Substitutions in a nanobody against a DUF19 domain-containing protein

Target, a DUF19 domain-containing protein from Araneidae (possibly a single domain of it): MMNLYLKLLHIYLACNLLALAPYFVTSDDSGDETLNFEELEKCFRTVTCDLGDEAFEVTRKCYDILEEENFKFVVNLVKQSAEKAGMQLVADDLDGLHGEYCAFTEEQKTTMYEYNAEPLMDELGAICCNLKKRKQCKNFKSFLRCGLEFVGDFASEGKCQVNGFNK

Starting nanobody, numbered sequentially along the chain: QVQLVESGGGLVQAGGSLRLSCAASGFTFSIGYMYWYRQAPGKEREWVAAINSSGDTTRYADSVKGRFTISRDNAKNTVYLQMNSLKPEDTAVYYCNVLAKDRNGRHPNYWGQGTQVTVSA

Backbone model:
């Protein structure tokens, strides 16, 4: 599942995602070969749910990047994956969905992540390989970059463990 | 500060009914989403039912559909769980969970201390 995420992202990088390449491929000078997406996702859970309201507000800043079409896709995907994890969500705004997500067990959060990975990358490829959707593609890439930079900042401060960011 | 107090638990024979209440206090803002969870001995906590702010949308876990009904009284800041046709496998501590909406639009997550429900065969 995680290797599929990397492979799909690599394919979609050929479709105008070159600015994200440094975040999804190994650095040539650091000696760190690949990012561990399981560690990234667990760090994202920790920052989103476990480090208090100030840490969550930083993650909210990234979600605020999403414009209507991209936000609608993300919300629908969250609802679908939550159903696979055994809960029909009742919230319909970001903060309510966040609160519901953080009440899940770690097993449920893993189920959601495993469900979401392929559809997320398929949507990124569909919008970024379509020249008529360049603004939507740029918006989605900005969201992904924000999330990676933010996770990297928290990992470098030792607040979660992600190989390739901790130093 | 914010307090959630569950009540209405107890011992009941299989086939019986109980009504749980969760009274919320210390909120200066509207109560947002309200939930019931339960945890049986040796098991992970599981979601049971959910209700939105207005009370017009409800959701249920498959294991309780048709037997349990969630409702709310917003004038009293109280959520209810009517539990009918109780089975021994419904034995658990039942927790109230609230996502309250503050003036900044955030939904802080609050949990009650739980109320024991025991269903004897």
């Amino acid at each position: 599942m995680m290797n599929l995420y990397l492979k799909l992202l690599h394919i979609y990088l050929a479709c105008n995602l070159l600015a994200l390449a440094p975040y999804f491929v190994t650095s040539d000078d650091s000696g760190d070969e690949t990012l561990n997406f399981e560690e990234l996702e667990k760090c994202f859970r920790t920052v989103t749910c476990d480090l208090g309201d100030e840490a969550f507000e930083v993650t909210r800043k990234c979600y605020d990047i999403l414009e209507e079409e991209n936000f609608k896709f993300v919300v629908n995907l969250v609802k679908q994956s939550a159903e696979k994890a055994g809960m029909q969500l009742v919230a319909d705004d970001l903060d309510g969905l966040h609160g519901e997500y953080c009440a899940f067990t770690e097993e449920q959060k893993t189920t959601m992540y495993e469900y979401n990975a392929e559809p997320l990358m398929d949507e990124l490829g569909a919008i970024c390989c379509n020249l008529k959707k360049r603004k939507q593609c740029k918006n989605f890439k900005s969201f992904l970059r924000c999330g990676l930079e933010f996770v990297g900042d928290f990992a470098s401060e030792g607040k979660c463990q992600v190989n390739g960011f901790n130093k | 500060q914010v307090q959630l107090v569950e009540s209405g638990g107890g011992l009941v024979q299989a086939g019986g009914s109980l009504r749980l209440s969760c009274a919320a206090s210390g909120f200066t803002f509207s109560i947002g989403y309200m939930y019931w969870y339960r945890q049986a001995p040796g098991k992970e906590r599981e979601w049971v039912a959910a209700i939105n702010s207005s009370g017009d949308t409800t959701r249920y876990a498959d294991s309780v559909k048709g037997r349990f009904t969630i409702s709310r009284d917003n004038a009293k800041n109280t959520v209810y769980l009517q539990m009918n046709s109780l089975k021994p496998e419904d034995t658990a501590v039942y927790y109230c969970n609230v996502l309250a909406k503050d003036r900044n639009g955030r939904h802080p997550n609050y949990w009650g201390q739980g109320t024991q429900v025991t269903v004897s065969a």

All structures and outcomes here are computed predictions, and real binding may differ.

The first mutant is Y33L, in CDR1. The tyrosine rests against target V90, A91 and G96 and hydrogen bonds to D92. With leucine, the complex is predicted to be about as stable as before, so the starting design remains the current lead. L33 keeps that packing and reaches target E100, while the pose shifts and nearby contacts rearrange. The new packing may offset the lost hydrogen bond.

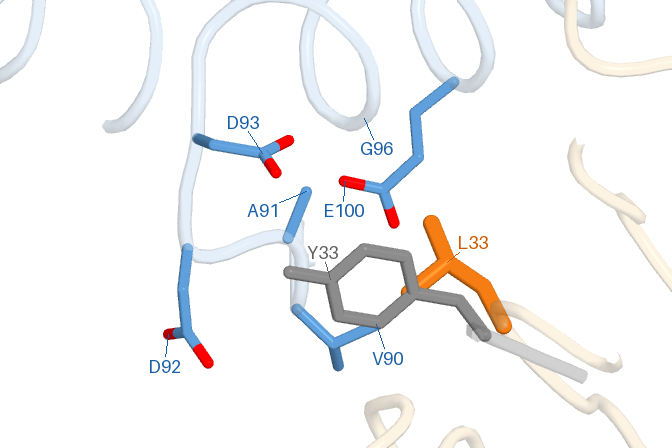
Y33L among target V90, A91, D92, G96 and E100, with the old side chain gray, the new one orange and target residues blue. Only one of the repeated predictions is pictured each time, with dashes for its possible hydrogen bonds; the text counts only contacts that most of the models share.

H107Y changes a CDR3 histidine that lies against target D95. Predicted binding improves, and this mutant becomes the current lead. Y107 covers target G96 as well as D95. Elsewhere, binder Y33 gains a hydrogen bond to the target D92 backbone, and binder W111 meets target A103. The larger ring probably suits the surface that glycine leaves open.

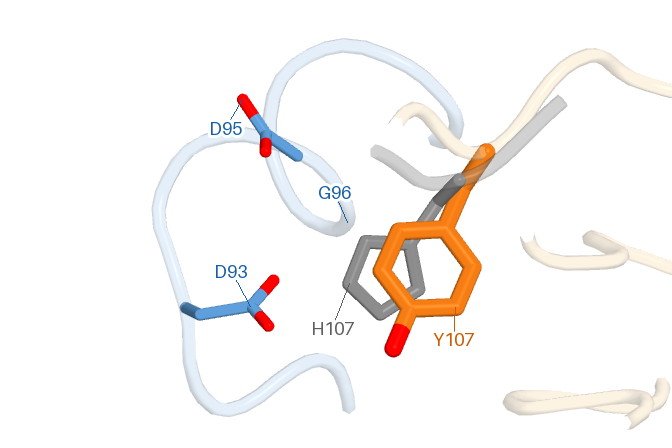
H107Y beside target D93, D95 and G96.

The next mutant combines R59V, G105N and R106T. In CDR2, R59 leans on target Q88 and V90. In CDR3, G105 grazes target R60 and D95, while R106 contacts target F56 and holds D53 through a salt bridge and a hydrogen bond to its backbone. The binder is predicted to be far looser than the current lead and is dropped. It cannot be placed reliably on the target. Losing an arginine beside an acidic patch is a plausible cause, but the three effects cannot be separated.

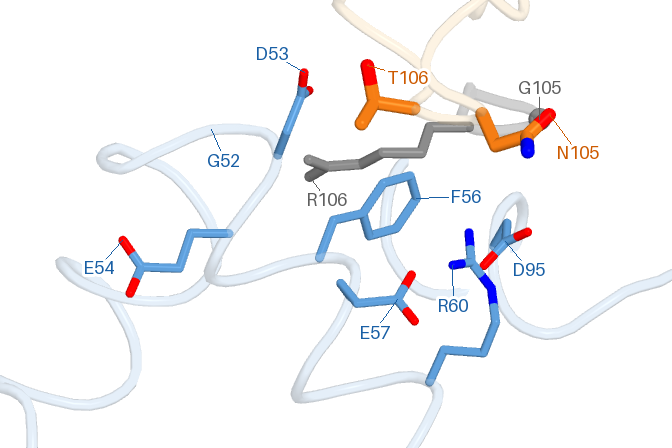
R106T and G105N near target D53, F56, E57, R60 and D95.

F29Y adds a hydroxyl to a CDR1 residue with no consistent target contact. The mutant is expected to associate more readily than the current lead, and replaces it. Y29 also makes no lasting contact, though binder N109 now packs against target A103. The contacts do not clearly explain the gain, which may be indirect.

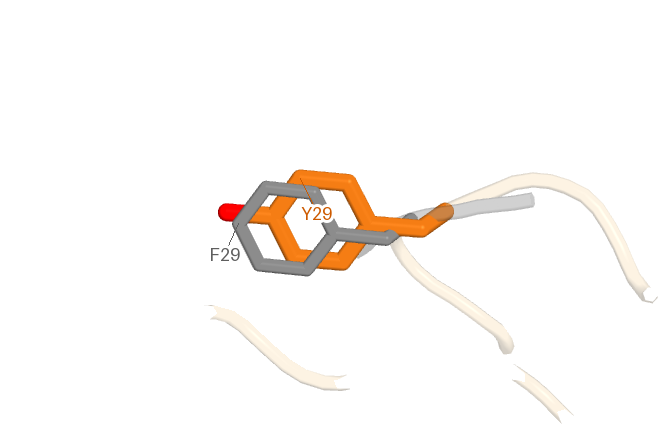
F29Y, with no target residue near enough to draw.

S53T adds a methyl group to a CDR2 serine that does not regularly touch the target. The modelled complex is about as stable as before, and the current lead stands. Threonine likewise finds no steady partner, which probably accounts for the indifference.

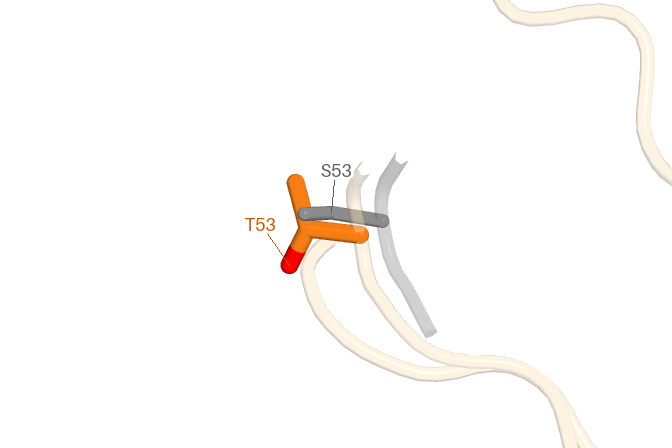
S53T, with no target residue within drawing range.

I51L alters a CDR2 residue that only brushes target V90. Predicted binding holds about level, and the substitution is not kept. Leucine makes the same marginal contact, and binder N52 now meets V90 too. Exchanging similar hydrophobic side chains here seems to matter little.

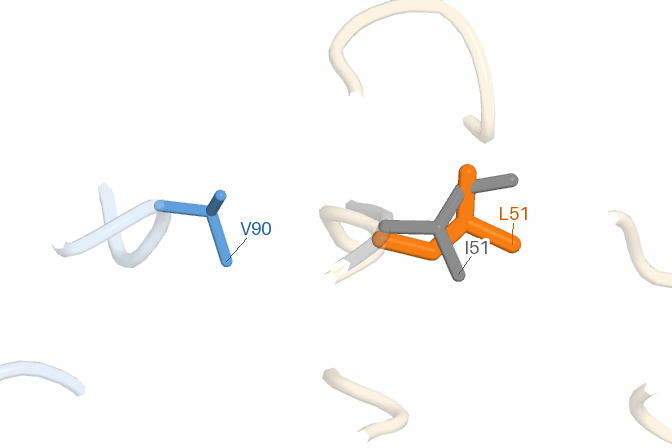
I51L near target V90.

Y35F, R106Q and Y107H come together. In CDR1, Y35 sits against target M87, V90 and E100 and hydrogen bonds to E100. In CDR3, R106 touches target F56 and forms salt bridges with D53 and E57, while Y107 covers target D95 and G96. The prediction is a much looser binder, so the current lead stays. No dependable pose emerges. The mutant removes a hydroxyl and a positive charge and undoes the favorable H107Y, any of which could contribute.

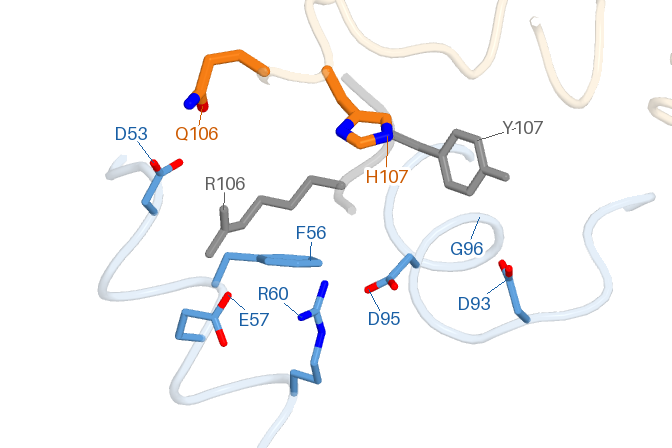
Y107H and R106Q laid onto the earlier design's pose, near target D53, F56, E57, D95 and G96.

Y35H alone replaces the same tyrosine, with its packing against target M87, V90 and E100 and its hydrogen bond to E100. The mutant is expected to associate about as readily as the current lead and is not adopted. H35 loses target V90 but retains M87 and the bond to E100. The backbones of binder Y60 and N104 gain hydrogen bonds to target Q88 and R60, respectively. A smaller ring that can still donate a hydrogen bond appears sufficient.

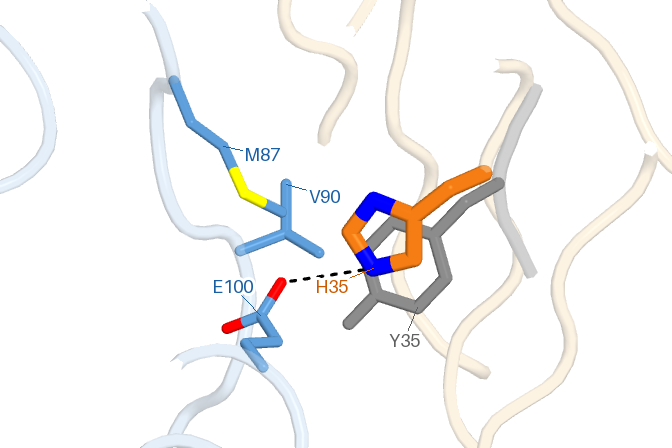
Y35H beside target M87, V90 and E100.

Next come G32E in CDR1, I51L in CDR2 and D102N in CDR3. Binder G32 and D102 have no persistent target contact, and I51 skims target V90. With all three, the complex is predicted to be more stable, and this becomes the current lead. E32 and L51 make no steady contact, but N102 hydrogen bonds to target D53. Binder Y33 gains a hydrogen bond to target D93, the binder R45 backbone gains one to target Q108, and binder R106 forms a salt bridge with target D95. Binder L99 and N109 lose their packing against target E100 and A103, respectively. Replacing an acid with an amide near D53 plausibly helps, although no mutant isolates D102N.

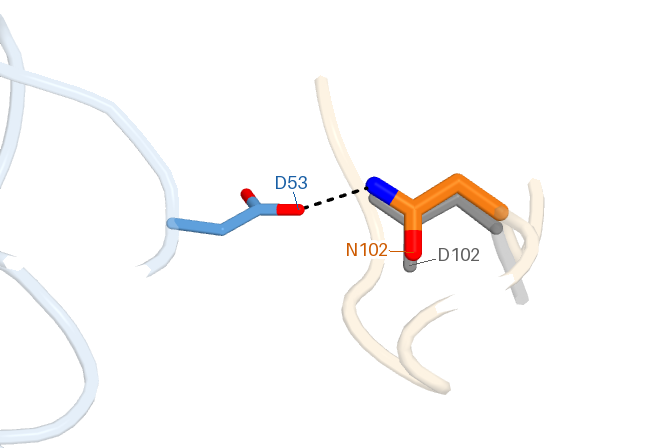
D102N beside target D53.

L51I, R106K and Y107Q follow as a set. L51 has no regular target partner. R106 lies against target D53 and F56 and pairs with E57 and D95, close to the like-charged R60. Y107 spans target D93, D95 and G96 and hydrogen bonds to D93. Predicted binding worsens sharply, and the set is discarded. I51 just grazes target V90. K106 keeps target D53 and E57 but loses F56 and D95, and Q107 retains only D95. The bond from binder N102 to target D53 also disappears. Since the exchange at position 51 was neutral alone, the reduced CDR3 coverage is the likelier cause.

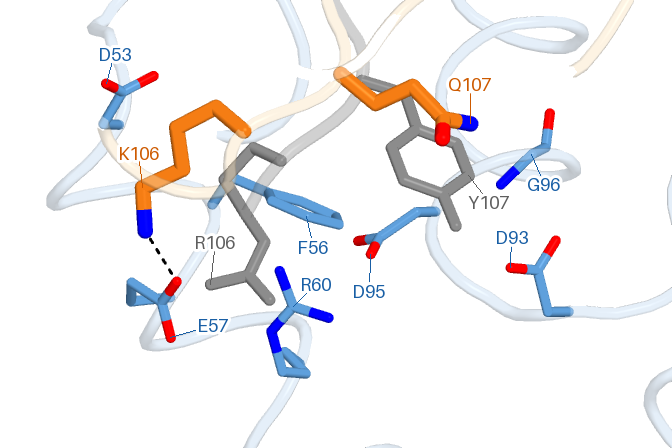
R106K and Y107Q near target D53, F56, E57, D93, D95 and G96.

Y33R replaces the CDR1 ring that covers target V90, A91 and G96 and now hydrogen bonds to both D92 and D93. The binder is computed to be far looser, and the current lead is unchanged. Its placement is too uncertain to assign contacts. Despite the nearby acids, the site seems to need nonpolar packing, which leucine could supply and a flexible, charged arginine may not.

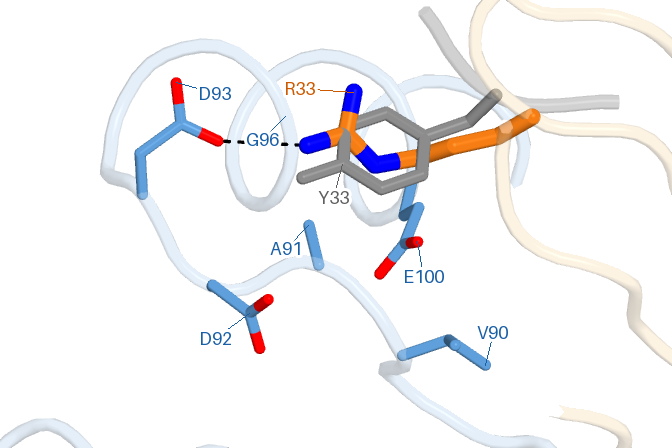
Y33R among target V90, A91, D92, D93 and G96.

N109M changes a CDR3 asparagine that hydrogen bonds to the backbone of target G99. The mutant is expected to associate much less readily than the current lead and is set aside. Methionine packs against target G99 and A103 but cannot make that bond. Binder E44, R45 and N104 also lose contacts with target E107, Q108 and D53, respectively. The short amide may act as an anchor that greasy bulk cannot replace.

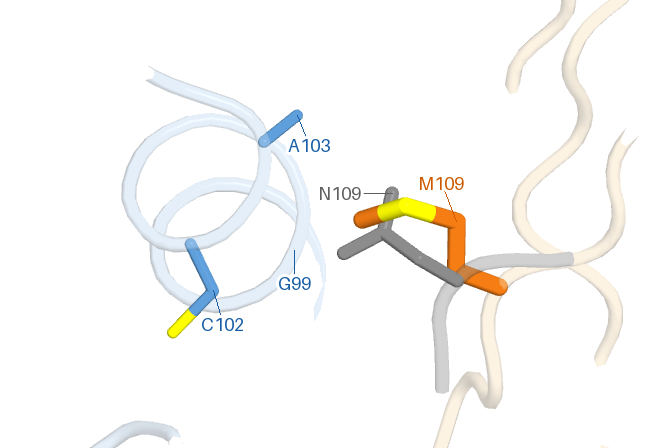
N109M beside target G99, C102 and A103.

Y35R revisits the CDR1 tyrosine that touches target M87 and V90 and bonds to E100. With arginine, the modelled complex is far less stable, so tyrosine stays. There is no reliable pose to inspect. Arginine could in principle pair with E100, but its long, charged side chain probably fits beside M87 and V90 less well than a tyrosine or histidine ring.

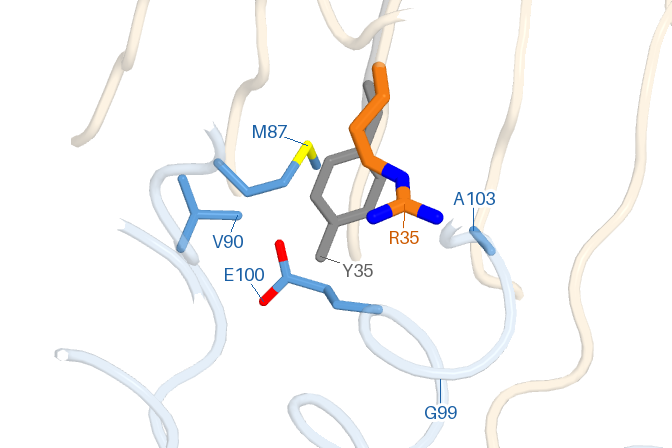
Y35R among target M87, V90, G99, E100 and A103.

Y33W is combined with A50S and R59L in CDR2. All three original residues press on target V90. R59 also touches target Q88, and Y33 has its contacts with target A91, D92, D93 and G96. Predicted binding worsens greatly, and none is carried forward. The bound arrangement is uncertain. Changing size and polarity on several sides of V90 may spoil its enclosure, though no single substitution can be blamed.

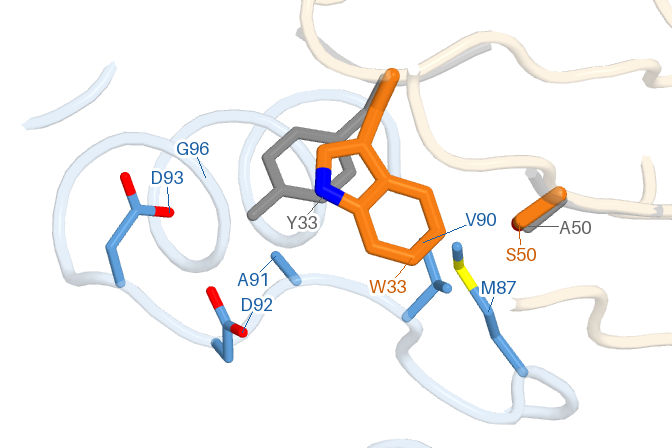
Y33W and A50S laid onto the earlier design's pose, near target M87, V90, A91, D92, D93 and G96.

L99D replaces a CDR3 leucine lying over target G96 and G99. The binder is predicted to be much looser than the current lead, which is retained. No trustworthy placement results. Aspartate probably puts a poorly solvated charge against the glycines, close to the like charge of target E100.

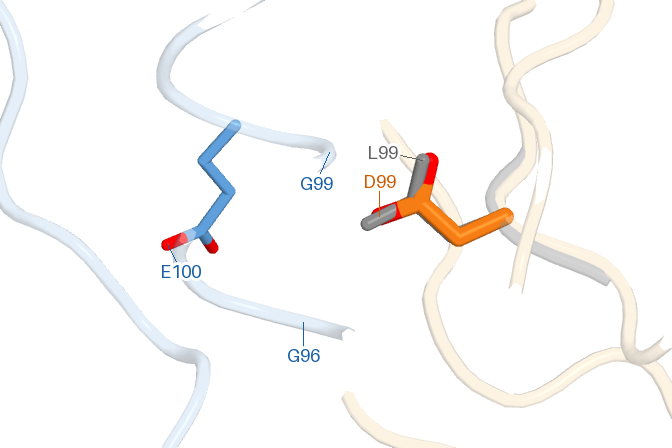
L99D laid onto the earlier design's pose, beside target G96, G99 and E100.

T57G removes a CDR2 side chain that rests on target V90. The mutant is expected to associate about as readily as the current lead and is not kept. Glycine scarcely reaches V90, while the binder Y60 backbone gains a hydrogen bond to target Q88. The threonine contact appears dispensable, or is compensated by that bond.

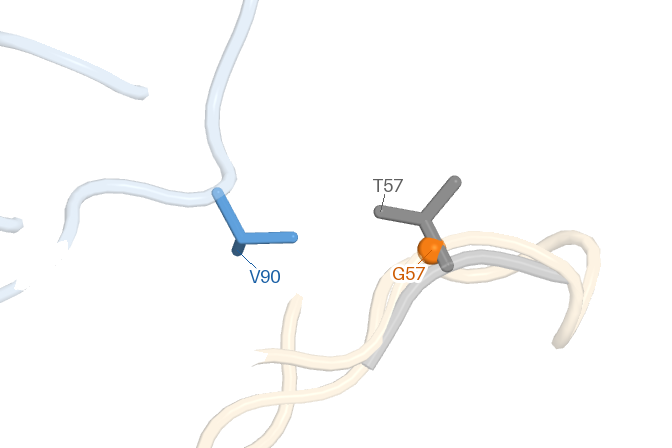
T57G near target V90.

The best design carries F29Y, G32E, I51L, D102N and H107Y, and is predicted to bind far better than the start, with a confidently modelled interface.

Final nanobody: QVQLVESGGGLVQAGGSLRLSCAASGFTYSIEYMYWYRQAPGKEREWVAALNSSGDTTRYADSVKGRFTISRDNAKNTVYLQMNSLKPEDTAVYYCNVLAKNRNGRYPNYWGQGTQVTVSA

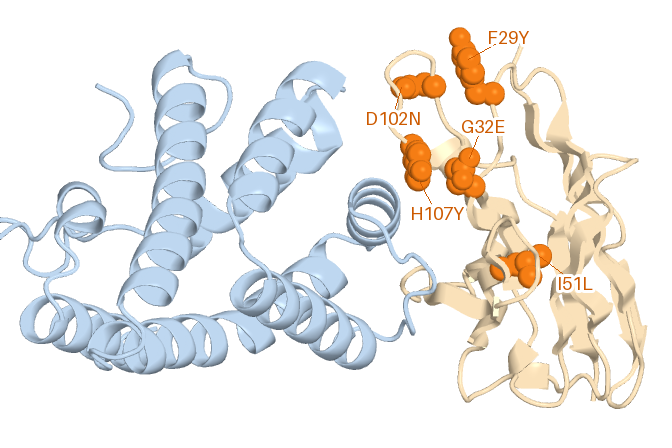
The whole final complex, with the target pale blue, the binder pale orange and side chains that differ from the start as orange spheres.

The predictions favor a binder that packs around target M87, V90, G96 and G99 and offers hydrogen bond donors to the surrounding acids. Binder position 33 suits tyrosine or leucine, and position 35 a ring that can bond to target E100, either tyrosine or histidine. Binder W47, A50 and R59 complete the packing on the target loop, while T57 can be spared.

In CDR3, they favor leucine at 99 over the target glycines, tyrosine at 107 across target D93, D95 and G96, and asparagine at 109 for the target G99 backbone. Arginine at 106 and a neutral amide at 102 appear to suit the acidic patch around target D53 and E57, though that evidence comes only from combined substitutions. The changes to avoid are arginine at 33 or 35, aspartate at 99, methionine at 109, and replacing R106 and Y107 together or several partners of target V90 at once.